The target is N-acetyltransferase GCN5 from Paenibacillus; the sequence shown may be a single domain of it.

Target sequence: MDIKVRMAKKDDAFELSELFVEFIGTRSNIEKIQYQLDLLHKQPNYYVAVACLEEKVVGTAMGIVCPDIVGECQPYLLVENVVVSSVYQGSGIGKKLMNALEDFAMENLCSYIILASSKNREQAHRFYESIGYEGTKRGFIKRI

Starting nanobody (VHH), the first parent sequence: EVQLVESGGGLVQAGGSLRLSCVASGITLSGSLNAWYRQPPGNERDWVATILGGLTSYADSVKGRFTVSRDNAKNTLYLQMNSLEPEDTATYYCWDQNSLIWGQGTLVTVSS

Predicted structure:
């Protein structure tokens, strides 16, 4: 299976909106996604990755380089919005996306990568552990 | 006002060397992550090198030929480019993470 990972472009907005239905349960605003992709493309501390199979977007993940004020003040990478199409799960797409984000972290001299996954996502937890992540922290969310 | 101003670009023959400078005003570079990017004609902007304190990283295509450095007394970021190839032809931009700003760019043309 020939999966290629690249930076998202505004023309990916429709296919991203379809992936996000699997993520949030509702349709995303395609025009706002296009606008956001154009803005984020200009900011080197953001990397919105898409995984493509024969030009079709089948997965996405986002990395954000965050400055830090602890110790040597090395930045860290925050990972959000990891979605792989349910049709293609188990095909190594998630690993390719995470590899691309890890390369991005190394390019930006990040000291670690952090992400959160819901407690009831057992398959996702096993996936992240299989690629070297540790589930030793507790995450909390508060709606504003 | 916060500004990053690149200079030092120009026309150089393959195998030659060039040193780019990026002078910051309105901010202090020494506490920030800084990077060089380049945009070849008709192509997307590519990452070249990053510096934070004593740490550096380089794109594979420039590793061993380019060196990023910073002179904190002059508040200036440098890119020393050696063994230049025609594929290095691009507009080079500096970036500062703390201020989230780009420089205006300086054109480097490498002739064969």
């Amino acid at each position: 299976m020939d999966i290629k990972v690249r930076m998202a472009k505004k023309d990916d907005a429709f296919e991203l909106s379809e992936l996000f239905v699997e993520f949030i349960g509702t349709r995303s605003n395609i025009e706002k996604i296009q606008y956001q992709l154009d803005l984020l493309h200009k900011q080197p501390n953001y990397y919105v990755a898409v995984a493509c199979l024969e030009e079709k977007v089948v997965g996405t993940a986002m990395g954000i380089v965050c400055p830090d004020i602890v110790g040597e003040c090395q930045p860290y990478l925050l990972v959000e919005n990891v979605v792989v199409s349910s049709v293609y799960q188990g095909s190594g797409i998630g690993k390719k996306l995470m590899n691309a984000l890890e390369d991005f972290a190394m390019e930006n001299l990040c000291s670690y990568i952090i992400l959160a996954s819901s407690k009831n996502r057992e398959q996702a937890h096993r996936f992240y552990e299989s690629i070297g992540y540790e589930g030793t922290k507790r995450g909390f969310i508060k709606r504003i | 006002e916060v500004q990053l101003v690149e200079s030092g670009g120009g026309l150089v023959q393959a195998g030659g060397s060039l040193r780019l400078s990026c002078v910051a005003s309105g901010i202090t570079l020494s506490g920030s992550l800084n990077a060089w990017y380049r945009q070849p004609p008709g192509n997307e902007r590519d990452w070249v090198a990053t510096i934070l304190g004593g740490l550096t990283s380089y794109a594979d295509s420039v590793k061993g030929r380019f060196t990023v450095s910073r002179d904190n007394a002059k508040n200036t970021l440098y890119l020393q480019m050696n063994s230049l190839e025609p594929e290095d032809t691009a507009t080079y931009y500096c970036w500062d993470q703390n201020s989230l700003i780009w420089g205006q760019g300086t054109l480097v043309t490498v002739s064969s």

Every structure and every outcome below is a computed prediction, and none has been tested in the laboratory.

## Step 1: positions 33, 52 and 57

The edits were L to M at position 33, L to Y at position 52 and S to F at position 57. Together they are expected to reduce affinity, and the parent sequence stayed as it was. In the parent, L33 in CDR1 packed against the target's N108, L52 in CDR2 lay against Q74 and P75, and the side chain of S57, also in CDR2, hydrogen-bonded to the backbone of E107. The variant could not be placed reliably on the target, so its new contacts cannot be read. One possible reason is that F57 is bulky and cannot make the hydrogen bond that serine made, but the three edits were not separated.

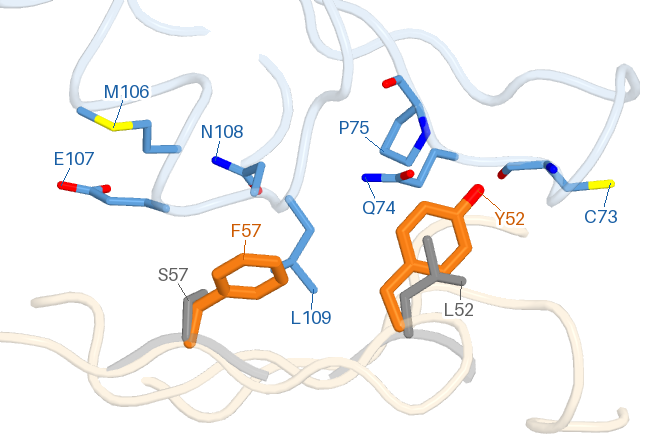
L to Y at position 52 and S to F at position 57, near target residues C73, Q74, P75, E107 and L109, with the old side chains gray, the new ones orange and the target's residues blue; the variant is laid onto the earlier design's pose. Only one of the repeated predictions is pictured each time, with dashes for its possible hydrogen bonds; the description keeps to bonds found in a majority of the models.

## Step 2: positions 33, 50 and 56

The edits were L to W at position 33, T to Y at position 50 and T to V at position 56. Computed binding went down, so none was kept. L33 had packed on the target's N108. T50, in CDR2, had done two jobs: its side chain hydrogen-bonded to the backbone of E107 and also packed on L109. T56 had only grazed L109. The model gave no dependable arrangement for the variant. Two of the edits put large aromatic rings where smaller side chains had fitted, and crowding may be the cause, though the step cannot say which edit mattered.

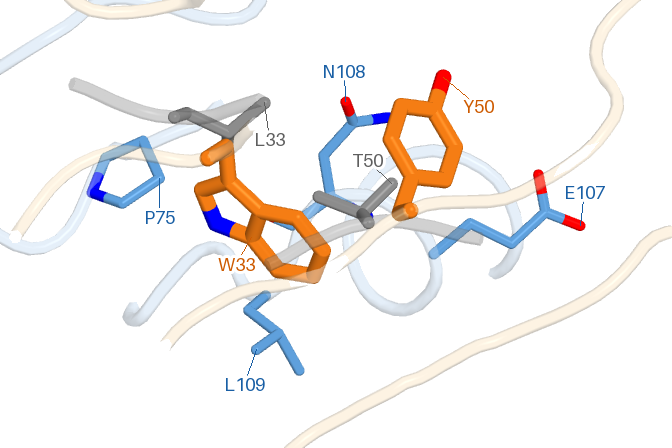
L to W at position 33 and T to Y at position 50, near target residues P75, E107, N108 and L109.

## Step 3: position 97

The edit was Q to L at position 97, in CDR3. The variant is expected to be a far stronger binder, and L97 was carried into the parent sequence. Q97 had packed only on the target's P67. L97 kept that contact and added N45 and V65, while the neighboring W95 in CDR3 now reached N45 as well as P44. L55 in CDR2 gave up its packing on Q74, a loss that evidently cost less than the rest brought. The likely reason is polarity: a nonpolar leucine suits V65 and P67 better than a polar glutamine does.

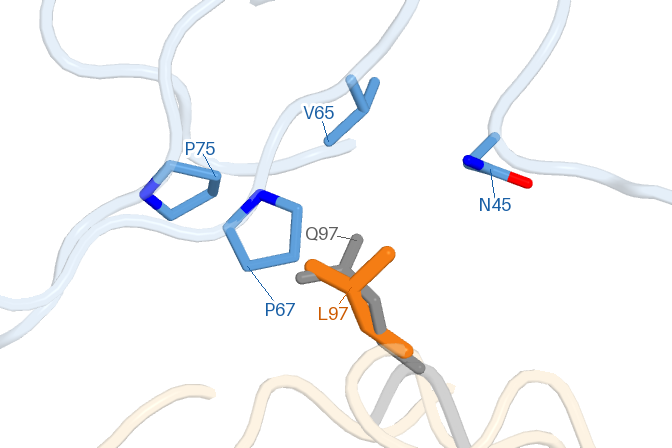
Q to L at position 97, near target residues N45, V65, P67 and P75.

## Step 4: positions 95, 97 and 100

The edits were W to H at position 95, L to Q at position 97 and L to I at position 100, all in CDR3. Computed binding fell sharply, and the parent sequence was unchanged. W95 had packed on the target's P44 and N45, L97 on N45, V65 and P67, and L100 had made only marginal contact with Q43 and N45. The variant's position on the target was too uncertain to show what replaced them. Restoring Q97 undid the edit of step 3, which probably accounts for part of the drop; the shares of H95 and I100 are unknown.

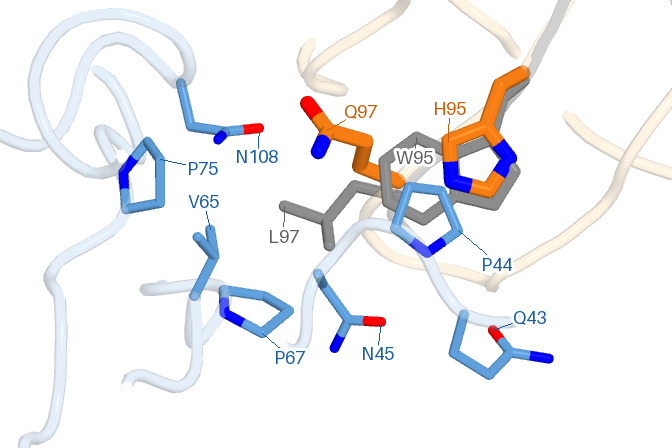
W to H at position 95 and L to Q at position 97, near target residues P44, N45, V65 and P67; the variant is laid onto the earlier design's pose.

## Step 5: positions 33, 52 and 97

The edits were L to I at position 33, L to I at position 52 and L to V at position 97. This trio is expected to reduce affinity by a wide margin, and it was dropped. The three leucines had covered different parts of the site: L33 on the target's N108, L52 on Q74 and P75, and L97 on N45, V65 and P67. All the replacements are nonpolar too, so polarity does not explain the result. Valine is smaller than leucine and isoleucine is branched differently, so a poorer fit is plausible, but without a trustworthy predicted pose that remains a guess.

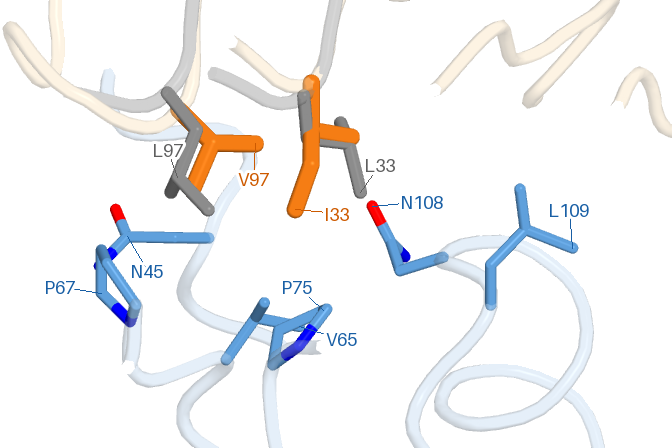
L to I at position 33 and L to V at position 97, near target residues N45, V65, P67, P75 and N108.

## Step 6: positions 95, 97 and 100

The edits were W to Y at position 95, L to D at position 97 and L to G at position 100. The variant is expected to be a much weaker binder, and the parent sequence stood. The parent contacts at risk were W95 on the target's P44 and N45, L97 on N45, V65 and P67, and the faint touch of L100 on Q43 and N45. No settled interface emerged for the variant. A negative charge at position 97, facing V65 and P67, is the most obvious mismatch, although the other two edits may have contributed.

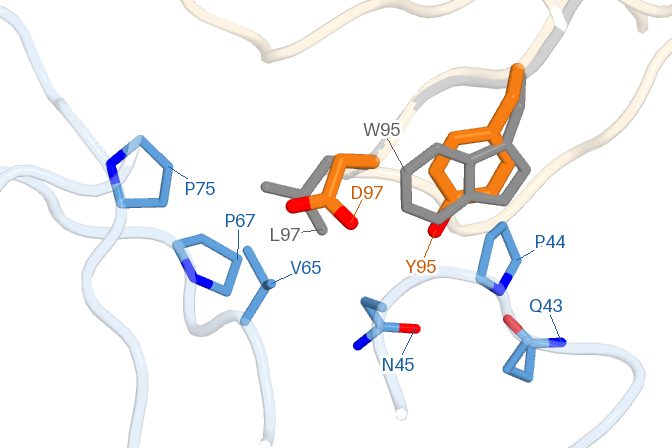
W to Y at position 95 and L to D at position 97, near target residues P44, N45, V65 and P67; the variant is laid onto the earlier design's pose.

## Step 7: position 52

The edit was L to Y at position 52, in CDR2. Computed binding went up, and Y52 joined L97 in the parent sequence. L52 had packed on the target's Q74 and P75. Y52 kept both, extended to C73 and L109, and used its side chain to hydrogen-bond to the backbone of E72 and C73. S57 also came to pack on E107. Tyrosine probably suits this spot because it joins a broad aromatic ring to a polar hydroxyl. The same edit was part of the losing mix in step 1, so the trouble there may have come from its partners, though L97 was not yet present.

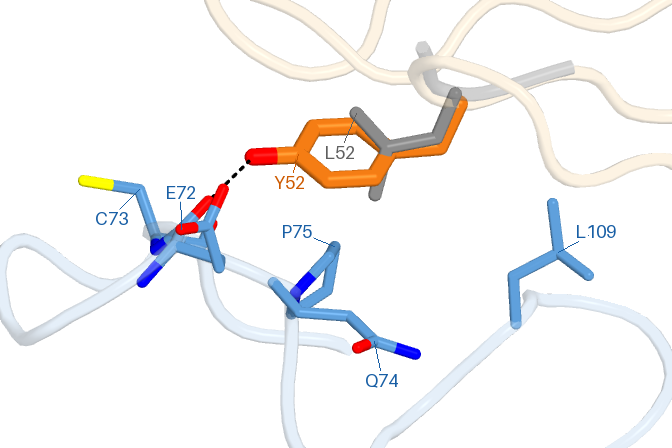
L to Y at position 52, near target residues E72, C73, Q74, P75 and L109.

## Step 8: position 33

The edit was L to Q at position 33, in CDR1. Computed binding was essentially unchanged, so the parent sequence kept L33. That leucine had packed on the target's P75 and N108. Q33 instead hydrogen-bonded through its side chain to N108, both to its backbone and to its side chain, while the packing on P75 disappeared and S57 no longer packed on E107. A polar side chain can evidently pair with polar N108, but the nonpolar contact given up may have balanced the gain.

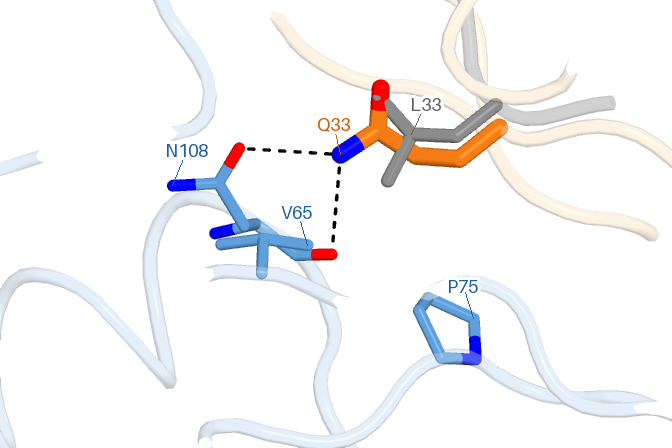
L to Q at position 33, near target residues V65, P75 and N108.

## Step 9: positions 57, 97 and 100

The edits were S to G at position 57, L to I at position 97 and L to P at position 100. Predicted affinity dropped heavily, and the parent sequence carried on without them. S57 had hydrogen-bonded to the backbone of the target's E107 and packed on that residue; L97 had packed on N45, V65, P67 and P75; L100 had just brushed N45. The predicted complex was too unsure to yield new contacts. Proline restricts the backbone and glycine loosens it, so the loops may have shifted, but the step does not separate that from the change at position 97.

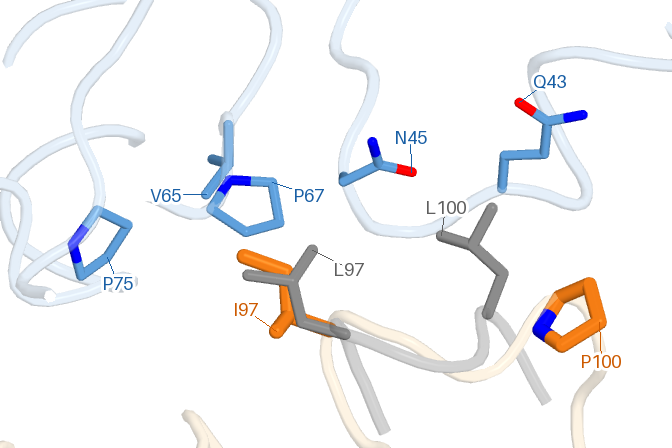
L to I at position 97 and L to P at position 100, near target residues Q43, N45, V65, P67 and P75.

## Step 10: positions 33, 56 and 57

The edits were L to Q at position 33, T to I at position 56 and S to A at position 57. The combination is expected to enhance affinity, and all three edits entered the parent sequence. Q33 hydrogen-bonded to the backbone and side chain of the target's N108, and this time kept its packing on P75. I56 grazed L109 much as T56 had. A57 gave up the serine's hydrogen bond and packing at E107 and packed on L109 instead. Since Q33 alone made no difference in step 8, the gain probably needed T56I, S57A or the combination; nonpolar A57 against L109 is one plausible source.

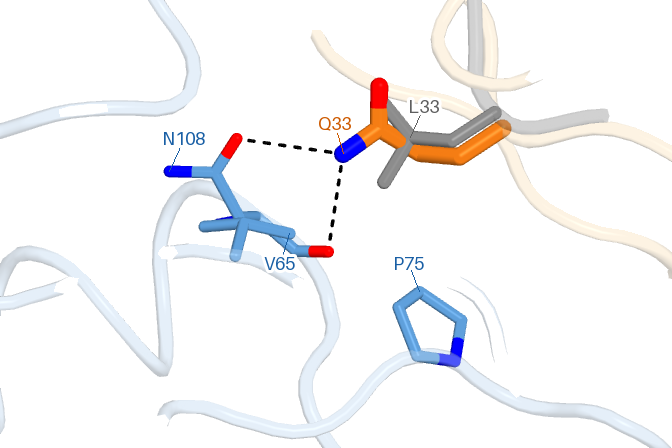
L to Q at position 33, near target residues V65, P75 and N108.

## Step 11: positions 52, 98 and 99

The edits were Y to Q at position 52, N to F at position 98 and S to A at position 99. The variant came out about level with the parent sequence, which was retained. Q52 kept a side-chain hydrogen bond to the backbone of the target's C73 but lost those to E72 and Q74, along with the tyrosine's packing. In CDR3, F98 packed on P67 and C73, where N98 had scarcely met P67; position 99 had no steady contact before or after. Q33 lost its bond to the side chain of N108, and L97 its packing on N45. F98's added nonpolar contact may have offset some of these losses.

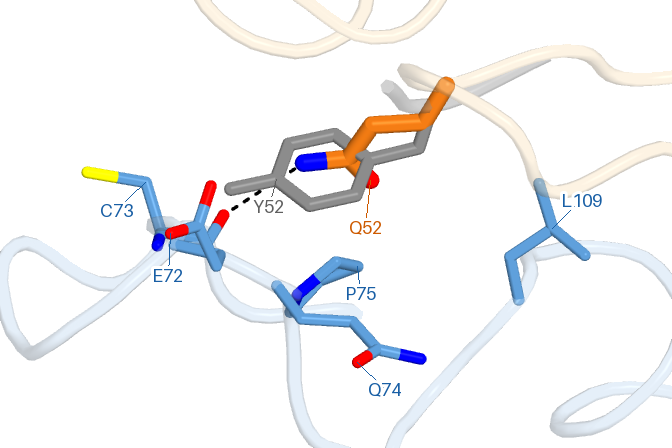
Y to Q at position 52, near target residues E72, C73, Q74, P75 and L109.

## Step 12: position 98

The edit was N to F at position 98, in CDR3. On its own it is expected to reduce affinity, and N98 stayed. F98 packed on the target's P67, a firmer contact than N98 had made. Elsewhere, Q33 lost its hydrogen bond to the side chain of N108, T50 its packing on N108, and Y52 its bond to the backbone of Q74. The bulk of phenylalanine may have disturbed the fit of these other residues, costing more than the local contact gave.

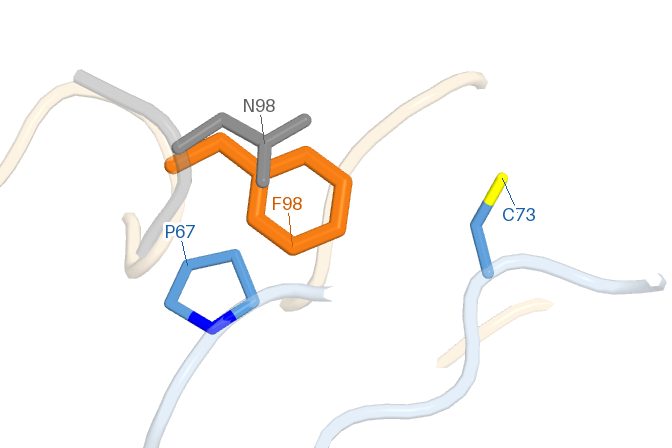
N to F at position 98, near target residues P67 and C73.

## Step 13: position 52

The edit was Y to Q at position 52. Computed binding declined, and Y52 remained in the parent sequence. Q52 held on to the backbone of the target's C73 by a side-chain hydrogen bond, but the bonds to the backbone of E72 and Q74 went, as did the packing on C73, Q74, P75 and L109. Q33 and L97 also lost contacts, with the side chain of N108 and with N45. Glutamine is polar but has no aromatic ring, which probably explains the missing packing. Why this edit and N98F each did harm alone, yet broke even together with S99A, is not clear from the contacts.

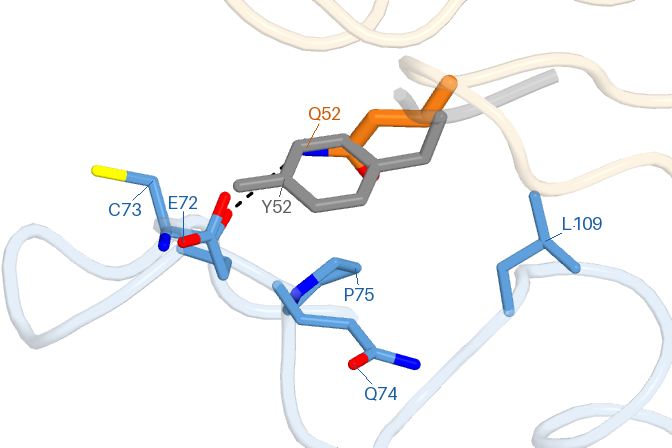
Y to Q at position 52, near target residues E72, C73, Q74, P75 and L109.

## Step 14: positions 52, 55 and 97

The edits were Y to S at position 52, L to I at position 55 and L to H at position 97. A much weaker binder is expected, and the parent sequence was kept. Y52 had bonded to the backbone of the target's E72, C73 and Q74 and packed widely around them; L55, in CDR2, had packed on L109; L97 had packed on N45, V65, P67 and P75. The variant had no pose firm enough to interpret. Serine is far smaller than tyrosine and histidine more polar than leucine, so both likely weakened the packing, in proportions unknown.

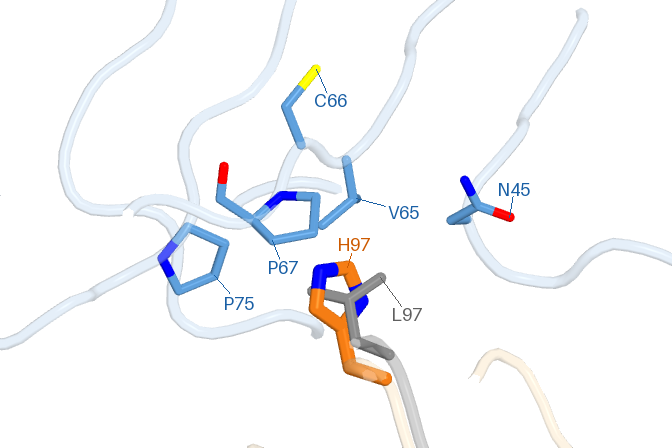
L to H at position 97, near target residues N45, V65, C66, P67 and P75.

## Step 15: positions 31, 52 and 54

The edits were G to I at position 31, Y to Q at position 52 and G to D at position 54. Computed binding held steady, with no gain to justify a change of parent sequence. Q52 again kept only its hydrogen bond to the backbone of the target's C73, and Q33 again lost its bond to the side chain of N108. Positions 31, in CDR1, and 54, in CDR2, had no steady target contact with either residue. Because Y52Q alone was worse, I31 and D54 seem to have compensated somehow, but the contacts do not show how.

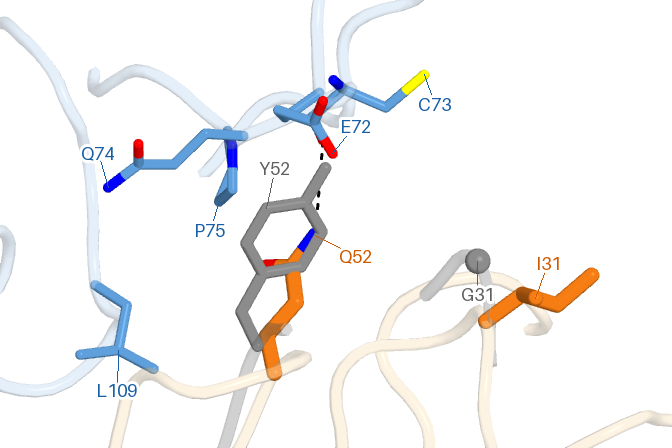
G to I at position 31 and Y to Q at position 52, near target residues E72, C73, Q74, P75 and L109.

## Step 16: positions 33, 52 and 97

The edits were Q to M at position 33, Y to D at position 52 and L to H at position 97. Together they sent computed binding down steeply, and none was adopted. Q33 had hydrogen-bonded to the target's N108 and packed on P75, Y52 had anchored the stretch from E72 to P75 and touched L109, and L97 had packed on N45, V65, P67 and P75. No reliable interface was predicted in their place. D52 would bring a negative charge close to negatively charged E72, a likely but unisolated problem.

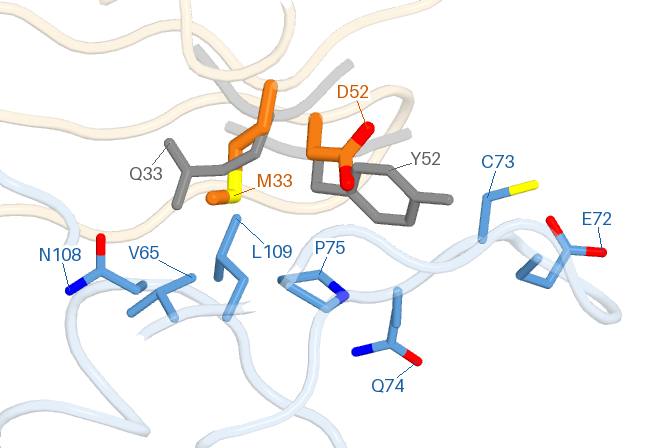
Y to D at position 52 and Q to M at position 33, near target residues E72, C73, Q74, P75 and N108.

## Step 17: positions 52, 95 and 97

The edits were Y to R at position 52, W to I at position 95 and L to Y at position 97. The result is expected to be a far weaker binder, and the parent sequence was untouched. The step replaced Y52, with its bonds and packing around the target's C73 and Q74; W95, which packed on P44 and N45; and L97, which packed on N45, V65, P67 and P75. The new arrangement could not be resolved with confidence. Losing the aromatic ring at both 52 and 95 may have stripped away packing, and a positive charge near E72 did not make up for it.

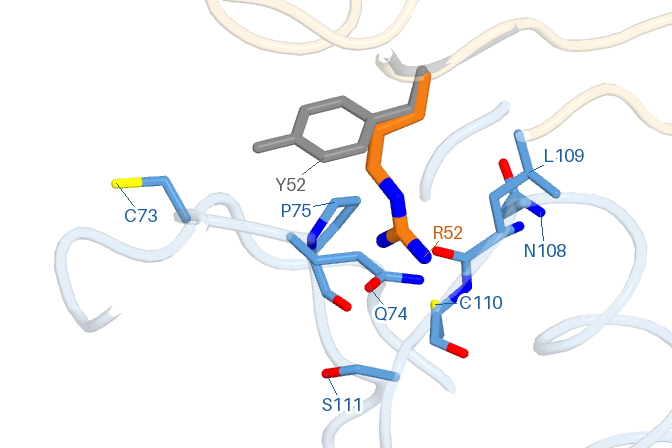
Y to R at position 52, near target residues C73, Q74, P75, N108 and L109; the variant is laid onto the earlier design's pose.

## Step 18: position 50

The edit was T to A at position 50, in CDR2. Computed binding went down, and T50 was retained. The threonine side chain had hydrogen-bonded to the backbone of the target's E107 and packed on N108 and L109. A50 kept only the packing on L109. Alanine is smaller and has no hydroxyl, which fits the loss of both the hydrogen bond and the contact with N108.

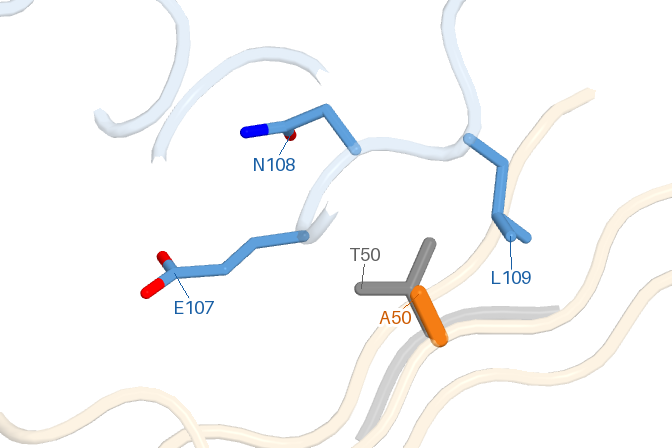
T to A at position 50, near target residues E107, N108 and L109.

## The overall best design

The best design is the parent sequence set in step 10, which differs from the start by L33Q, L52Y, T56I, S57A and Q97L. It is expected to be a far stronger binder than the starting nanobody, though the predicted interface is only moderately confident.

Final sequence: EVQLVESGGGLVQAGGSLRLSCVASGITLSGSQNAWYRQPPGNERDWVATIYGGLIAYADSVKGRFTVSRDNAKNTLYLQMNSLEPEDTATYYCWDLNSLIWGQGTLVTVSS

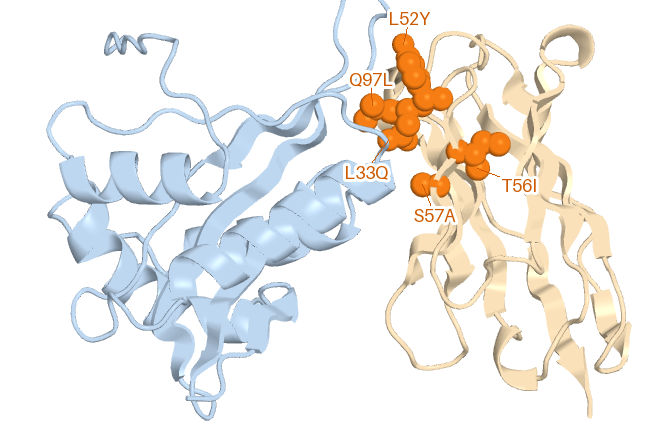
The whole final complex, with the target pale blue, the binder pale orange and the side chains that differ from the start as orange spheres.

## What this target wants from a binder

The predictions favor a nonpolar side chain at position 97, facing the target's N45, V65, P67 and P75. Leucine has the clearest support, having greatly improved on glutamine by itself. Valine, isoleucine, aspartate, histidine and tyrosine appeared there only in mixes that did much worse, so their individual costs are unknown.

At position 52 they favor tyrosine, which packs around C73, Q74, P75 and L109 and hydrogen-bonds to the backbone beside them. It beat leucine, and glutamine alone was worse, although glutamine broke even in two combinations. Small, charged or branched replacements there came only in losing mixes.

Threonine suits position 50, where it is small enough to fit and has a hydroxyl to reach the backbone of E107; alanine alone was worse. Position 33 accepts leucine or glutamine about equally. At position 57, alanine was part of a gain, so the serine's bond to E107 appears dispensable in that setting, while phenylalanine and glycine appeared only in losing mixes.

W95 is best left alone, since every mix that replaced it fell sharply, though it was never tested singly. N98 is also safer than phenylalanine unless other changes compensate. The framework residues Y37, E44, R45, W47 and W102, which also contact the target around H41, K42, P44 and E107, were never varied, so keeping them is the cautious choice. Above all, the predictions advise against placing charge at 97 or 52, or bulk at 50, while the evidence for each comes from edits made together.